The binder covers a patch of 8-oxo-dGTP diphosphatase from Spirochaetota where a glutamate-rich helix lies beside valine-rich strands and their adjoining loops.

Target sequence: MEERNTTAGIVRQDGKLLIAKRVEGGPVGGLWEFVGGKCRHCETPEEALVREFEEELGISVVVGKLLATHTFENNHVRYHLGAYEVKRVDSKPITLSVHTEIAWVSFSELDAYTFPPSDQAIISQLR

The binder is a 122-residue nanobody with three binding loops, CDR1 to CDR3.

Starting sequence: EVQLVESGGGLVQPGGSLRLSCAASGFSISKMILSWVRQAPGKGLEWIGEITISGRTSYNPSLKSLVTISRDNSKNTLYLQMNSLRAEDTATYYCTALSIYYENLDDVLEYWGQGTTVTVSS

Structure prediction before any mutation:
């Protein structure tokens, strides 16, 4: 079975968490998520997160500690998801490419949003 | 020890061009977010632009047409190309670096070079 690393970035600002809603379509279309994605060949999770935030939100970030992990399978691939602290380090405007909106939400507000199972598993570990 | 050393500054005539270099030691620039910042005499700091680990660049909109940031990972060196220089471009130019990883995000620290001075004058 093929194995891959994937990432989620947990951005905290003023007691709130950054979440983003995926464009409609596909298996996770219209769901909310923490921004992240798959690691490329020879790419560390930190490098992947810096790239994913740049590509998806147009912003520069730095990466901190691993906060949570979750292993899941999809289409005969075993994914090792790591959720990392992430801090925004620029002031460029956010530009969306694969998301329709973002939200800054308190931890208690997360229950009002629909996440994929993998993101829900991360949320349970952050409590 | 992390060091950034700028060079290539000096006197240049209005309308001229200049390329500044920033040589890094003690770390690999390929794993850093790199920026250029300048400070004109008696003024505050002005962000010029950045280049990320993927090689994408972003610029201060007021300077975007006049500057180009690039890097050479094999020489561990960041560059700033400036064109059509004007008297108001007289400043000390600094390069900066941020690691992409910090064990504690409260300890994020930007590294700075000593600066190189550019004077645009007839």
């Amino acid at each position: 079975m093929e194995e891959r690393n994937t990432t989620a970035g947990i951005v905290r600002q003023d007691g709130k968490l950054l979440i983003a809603k995926r464009v409609e379509g596909g298996p996770v279309g219209g769901l909310w998520e923490f921004v992240g994605g798959k690691c490329r060949h020879c790419e560390t999770p930190e490098e992947a997160l810096v790239r994913e935030f740049e590509e998806e939100l147009g912003i520069s970030v730095v990466v901190g500690k691993l906060l949570a992990t979750h292993t899941f399978e999809n289409n005969h691939v075993r994914y090792h998801l790591g959720a990392y602290e992430v801090k925004r380090v620029d002031s460029k405007p956010i530009t969306l490419s694969v998301h329709t909106e973002i939200a800054w939400v308190s931890f208690s507000e997360l229950d009002a949003y629909t996440f994929p199972p993998s993101d829900q598993a991360i949320i349970s570990q952050l409590r | 020890e992390v060091q950034l050393v700028e060079s290539g500054g000096g006197l240049v005539q209005p309308g001229g061009s200049l390329r500044l270099s920033c040589a890094a030691s003690g770390f690999s620039i390929s794993k850093m977010i790199l920026s250029w910042v300048r400070q004109a005499p008696g003024k505050g700091l002005e962000w010029i632009g950045e280049i990320t680990i993927s090689g994408r660049t972003s610029y201060n909109p007021s300077l975007k047409s006049l500057v180009t940031i690039s890097r050479d990972n094999s020489k561990n060196t960041l560059y700033l190309q400036m064109n059509s220089l004007r008297a108001e471009d007289t400043a000390t130019y600094y390069c900066t670096a941020l690691s992409i990883y910090y064990e504690n995000l409260d300890d994020v620290l930007e590294y700075w070079g000593q600066g190189t001075t550019v004077t645009v004058s007839s």

All structures and binding effects described here are computed predictions, not laboratory measurements. Residues are numbered sequentially along each chain, not by an antibody scheme. Each step changes the binder, starting from the template, the best design so far.

Step 1. Binder Arg56 in CDR2 rests against target Glu54. Binder Leu105 in CDR3 nestles among target Gly64, Glu85, Val86 and Lys87, with a backbone hydrogen bond to that lysine. Is binding impaired by Arg56Tyr + Leu105Glu?

Result: Yes, predicted binding is severely impaired, and no reliable binding arrangement emerges. Putting a negative charge in leucine's snug site near target Glu85 is plausibly costly, though either change could be responsible.

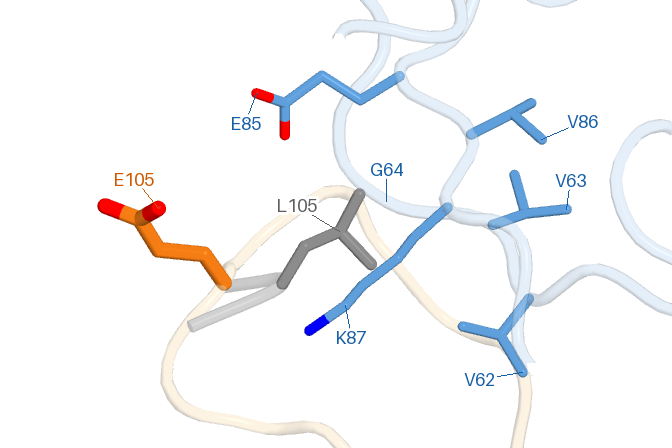
Leu105Glu is overlaid on the earlier pose near target Gly64, Glu85 and Lys87, with the old side chain gray, the new orange and target residues blue. Each close-up shows one of several predicted models, with close polar atoms joined by dashes; the text follows the consensus of the predictions, so the two can differ.

Step 2. Binder Thr52 in CDR2 touches and hydrogen-bonds to target Glu54, while binder Glu110 in CDR3 has no lasting contact. Does Thr52Ser + Glu110Ala weaken the interaction?

Result: No, the predicted interaction tightens, and this becomes the template. Serine keeps the hydrogen bond with less packing, and binder Ser58 loses its packing against target Lys92. These contacts do not explain the gain, although shedding a negative charge may suit an acidic patch.

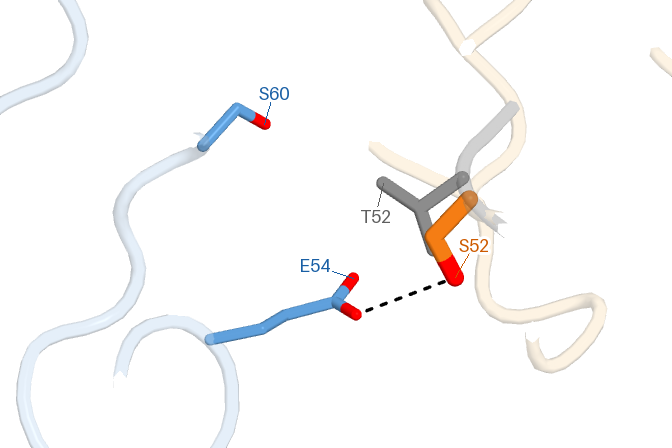
Thr52Ser is shown with target Glu54 and Ser60.

Step 3. In CDR3, binder Leu98 touches target Val89. Binder Ile100 lies against target Glu46, Glu47 and Val50 and shares a backbone hydrogen bond with target Val63. Should we expect Leu98Ile + Ile100Val to leave binding intact, or alter it?

Result: Alter it, much for the worse in the prediction, so the template stays. Binder Ile98 only grazes target Val62 and Val89. Binder Val100 keeps the backbone bond and target Val50 but loses both glutamates. Looser packing at one or both positions probably explains the loss.

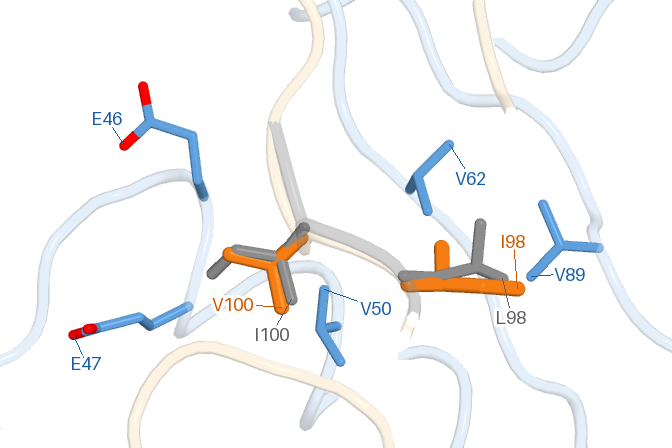
Leu98Ile + Ile100Val is shown with target Glu46, Glu47, Val50, Val62 and Val89.

Step 4. Binder Ile53 in CDR2 touches target Glu47 and Val50, sharing the helix with binder Ile100. Binder Ser99 brushes target Val62, and binder Tyr101 meets target Glu46 and Gly64. Is binding impaired by Ile53Leu + Ser99Asn + Ile100Val + Tyr101Arg?

Result: Yes, predicted binding falls sharply, and the template stays. The binder cannot be placed with confidence, so contacts cannot single out a cause.

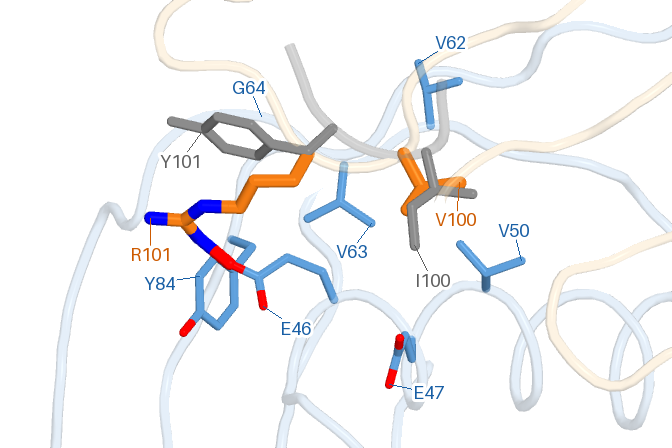
Ile100Val + Tyr101Arg is shown with target Glu46, Glu47, Val50 and Gly64.

Step 5. Binder Ile53 and Ile100 lean on the target helix, and binder Leu105 on the strands. Binder Tyr102 in CDR3 covers target Val62 and bonds backbone to backbone with target Val63. Does Ile53Tyr + Ile100Tyr + Tyr102Met + Leu105Ile weaken the interaction?

Result: Yes, it greatly weakens the modelled interaction, leaving no dependable pose. The template stays. Two new rings may crowd the helix, but no change is tested alone.

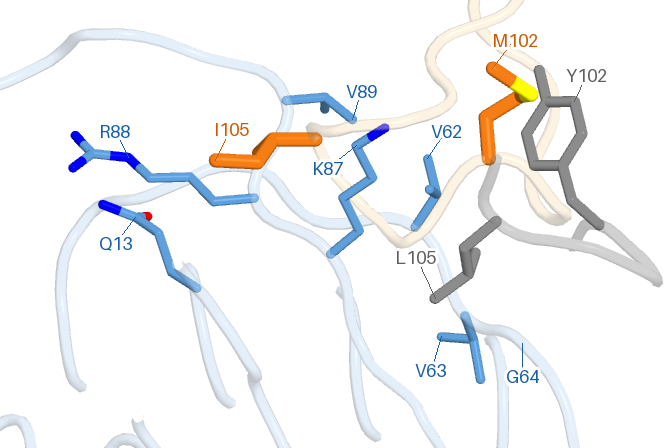
Tyr102Met + Leu105Ile is overlaid on the earlier pose near target Val62, Gly64 and Lys87.

Step 6. Binder Ile33 in CDR1 skims target Val61, and binder Val108 in CDR3 skims target Val62, Lys87 and Val89. Binder Ile100 and Tyr101 span the target's helix and neighbouring strand. Should we expect Ile33Leu + Ile100Val + Tyr101Arg + Val108Leu to leave binding intact, or alter it?

Result: Alter it, with far worse predicted binding and an uncertain placement. The template stays. Ile100Val recurs from steps 3 and 4, which makes it a suspect without isolating it.

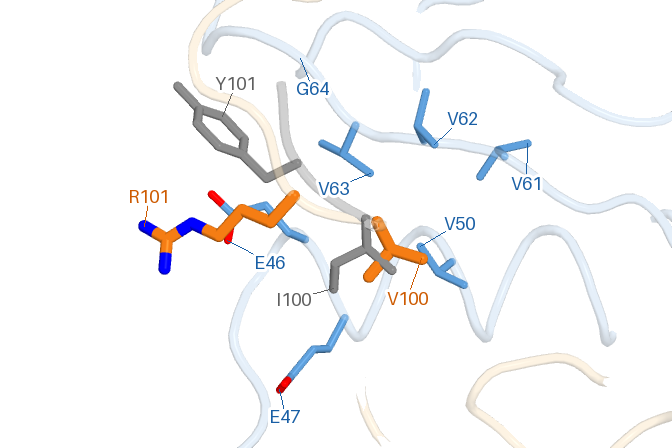
Ile100Val + Tyr101Arg is shown with target Glu46, Val50, Val63 and Gly64.

Step 7. Binder Ser99 in CDR3 makes only glancing contact with target Val62. Is binding impaired by Ser99Pro?

Result: Not at all; predicted binding is enhanced, and Pro99 enters the template. Its contact is just as light. Proline restricts backbone rotation, so it may hold the loop in a shape that presents its neighbours to the target.

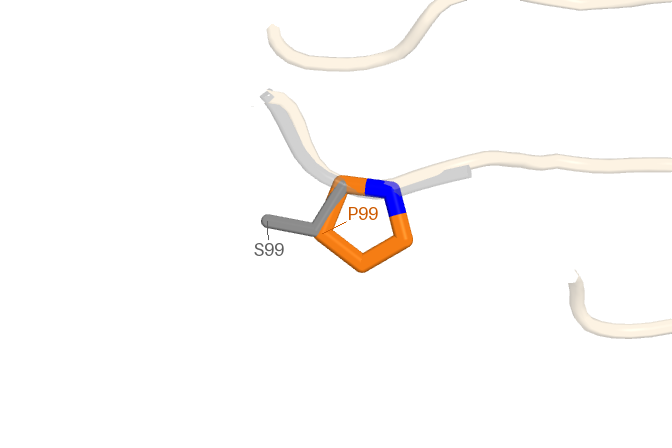
Ser99Pro is shown with no target residue near enough to draw.

Step 8. In CDR2, binder Ser52 and Ser58 hydrogen-bond to target Glu54 and Lys92, respectively. Binder Tyr101 touches target Glu46 and Gly64, and binder Val108 now rests on target Val62. Does Ser52His + Ser58Asp + Tyr101Asn + Val108Trp weaken the interaction?

Result: Yes, the computed interaction is much weaker, and the template stays. Binder Asp58 forms a salt bridge with target Lys92, and the tryptophan adds packing against target Lys87 and Val89. However, binder His52 and Leu105 lack the earlier hydrogen bonds, the asparagine misses target Gly64, and binder Leu98 leaves target Val89. The added contacts apparently cannot offset these losses.

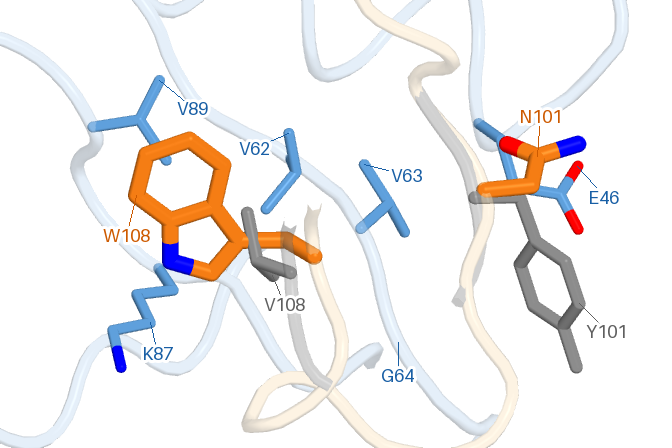
Tyr101Asn + Val108Trp is shown with target Glu46, Val62, Lys87 and Val89.

Step 9. Binder Leu105 sits among target Gly64, Glu85, Val86 and Lys87. Should we expect Leu105Val to leave binding intact, or alter it?

Result: Alter it, greatly for the worse, with no convincing complex predicted. The template stays. Valine is also hydrophobic, but shorter and branched nearer the backbone, suggesting that this site needs leucine's reach and shape. That fits steps 1 and 5 too.

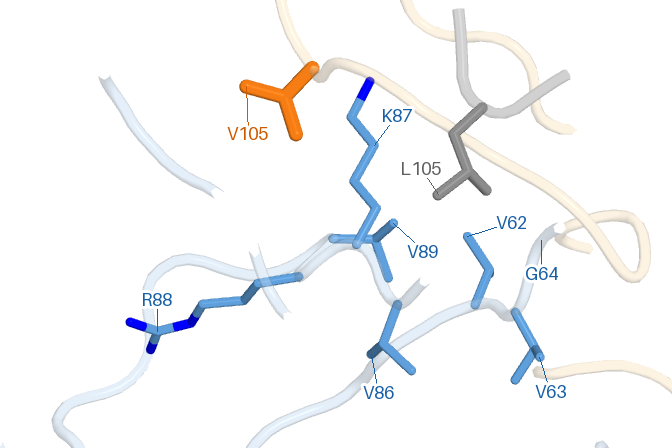
Leu105Val is overlaid on the earlier pose near target Gly64, Val86 and Lys87.

Step 10. Binder Ser28 and Ile29 in CDR1 have no persistent target contact, while binder Ser52 and Ser54 in CDR2 hydrogen-bond to target Glu54. Is binding impaired by Ser28Pro + Ile29Val + Ser52Thr + Ser54Thr?

Result: No, predicted binding is roughly preserved, and the template stays. Both threonines retain a hydroxyl and its bond while adding packing against target Glu54, and binder Thr54 also reaches target Arg51. The combination brings no clear gain.

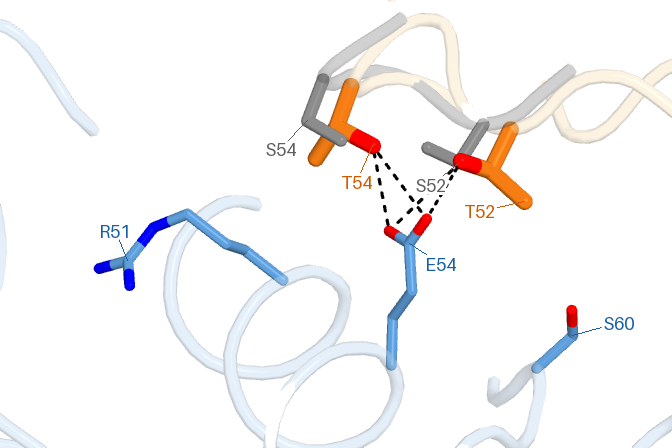
Ser52Thr + Ser54Thr is shown with target Arg51, Glu54 and Ser60.

Step 11. Binder Lys31 in CDR1 forms a salt bridge with target Glu47. Does Lys31Glu weaken the interaction?

Result: Yes, it weakens the predicted interaction severely, and the template stays. The bridge disappears, the binder shifts, and its Val108 leaves target Val62. Reversing the charge probably turns attraction to the acidic helix into repulsion.

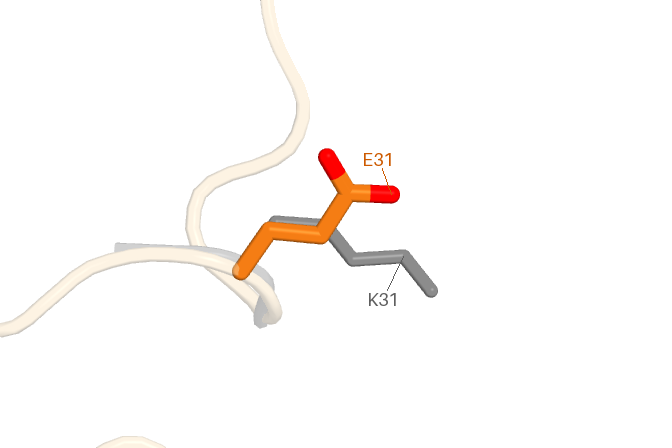
Lys31Glu is shown with the old binder overlaid on the new pose and no target residue near enough to draw.

Step 12. Binder Ile29 and Leu34 in CDR1 lack stable target contacts. Binder Ser54 bonds to target Glu54, and binder Tyr102 engages target Val62 and Val63. Should we expect Ile29Val + Leu34Met + Ser54Thr + Tyr102Phe to leave binding intact, or alter it?

Result: Alter it, for the better in the prediction, and all four changes join the template. Phenylalanine keeps the packing and backbone bond, so tyrosine's hydroxyl seems dispensable. Threonine adds packing against target Arg51 and Glu54, and binder Glu50 no longer lies near the like-charged target Asp90. Credit is uncertain, since Ile29Val and Ser54Thr also appear in the neutral step 10.

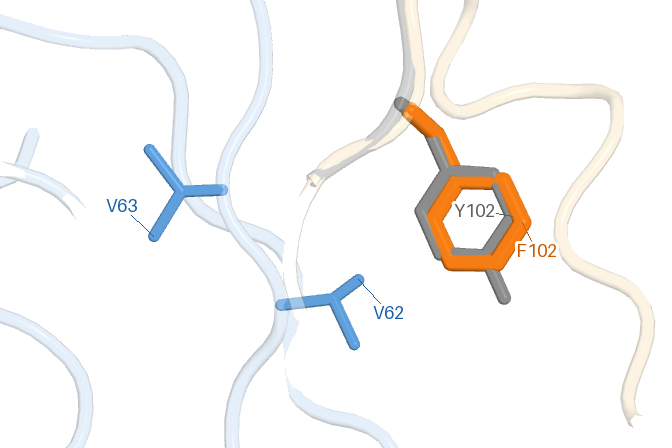
Tyr102Phe is shown with target Val62 and Val63.

Step 13. Binder Asn104 in CDR3 has no consistent partner on the target. Is binding impaired by Asn104Asp?

Result: Yes, modelled binding is heavily impaired, and the template stays. Aspartate finds no steady partner either, yet the binder moves, its Thr54 and Val108 losing packing against target Glu54 and Val62, respectively. The new charge may disturb the loop or be repelled from a distance.

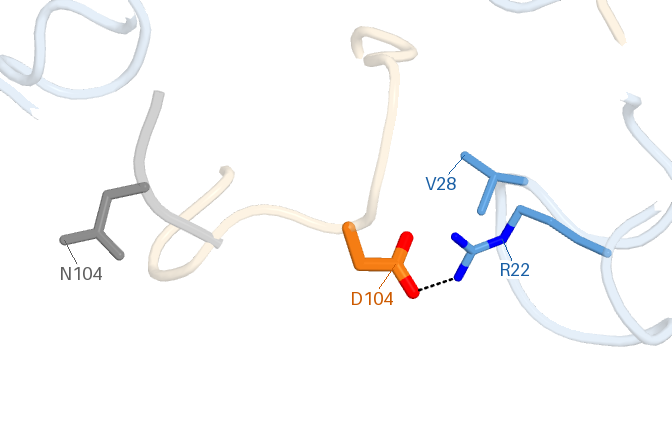
Asn104Asp is shown with target Arg22 and Val28, the old binder overlaid on the new pose.

Step 14. Binder Ile33 lightly contacts target Val61, and binder Ile53 lies against target Glu47 and Val50. Does Ile33Trp + Ile53Arg weaken the interaction?

Result: Yes, the predicted interaction is far weaker, and the template stays. Tryptophan touches target Val50 and Ser60 and bonds to the backbone of target Val61. Arginine forms a salt bridge with target Glu47 but loses target Val50. Meanwhile, binder Thr54 and Val108 lose packing, and binder Glu50 again approaches target Asp90. The added bulk may disrupt the wider fit.

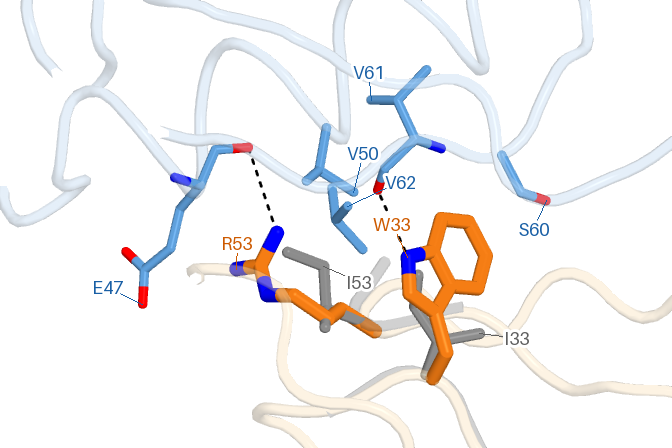
Ile33Trp + Ile53Arg is shown with target Glu47, Val50, Ser60 and Val61.

Step 15. Binder Thr54 contacts target Arg51 and Glu54, and binder Ser58 bonds to target Lys92. The rings of binder Tyr101 and Phe102 together cover target Glu46, Gly64 and Val62. Should we expect Thr54Tyr + Ser58Met + Tyr101Thr + Phe102Asp to leave binding intact, or alter it?

Result: Alter it, with much poorer predicted binding and no trustworthy pose. The template stays. Replacing two small hydrogen-bonding residues and both rings could each contribute.

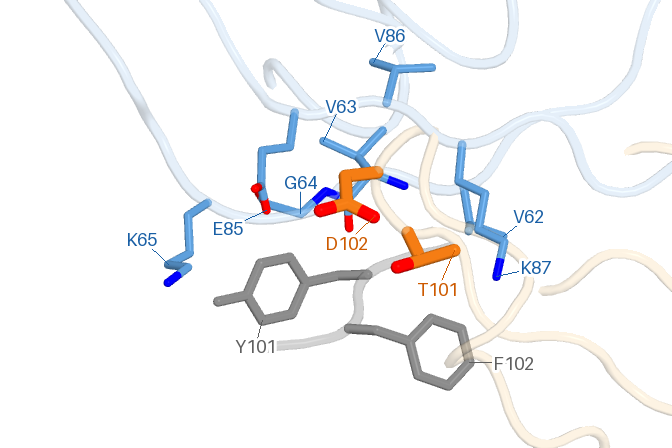
Tyr101Thr + Phe102Asp is overlaid on the earlier pose near target Val62, Val63 and Gly64.

The best design is the template from step 12, carrying Ile29Val + Leu34Met + Thr52Ser + Ser54Thr + Ser99Pro + Tyr102Phe + Glu110Ala. It is predicted to bind far better than the starting design, with a confidently modelled interface.

Final sequence: EVQLVESGGGLVQPGGSLRLSCAASGFSVSKMIMSWVRQAPGKGLEWIGEISITGRTSYNPSLKSLVTISRDNSKNTLYLQMNSLRAEDTATYYCTALPIYFENLDDVLAYWGQGTTVTVSS

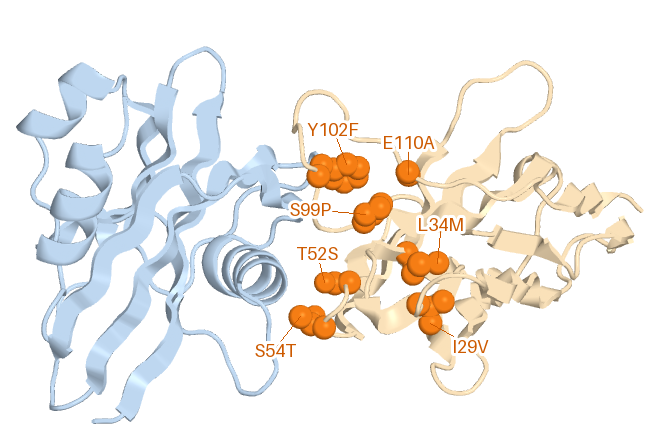
The final complex shows the target in pale blue and the binder in pale orange, with side chains that differ from the start as orange spheres.

The predictions favor a binder whose CDR3 fits hydrophobic side chains closely across the target's helix and strands: Leu98, Ile100, aromatic rings at 101 and 102, Val108 and, most directly tested, Leu105. They also favor proline at 99, beside the stretch whose backbone bonds to target Val63. Around this core, they favor binder Lys31 opposite target Glu47, binder Ile53 on the helix, and small hydroxyl-bearing residues at binder positions 52, 54 and 58, near target Glu54 and Lys92. Binder Glu50 also pairs with that lysine, though it is never varied. The predictions disfavor negative charge at binder positions 31 and 104, shortening Leu105, and bulky combinations that gain contacts at the expense of existing ones.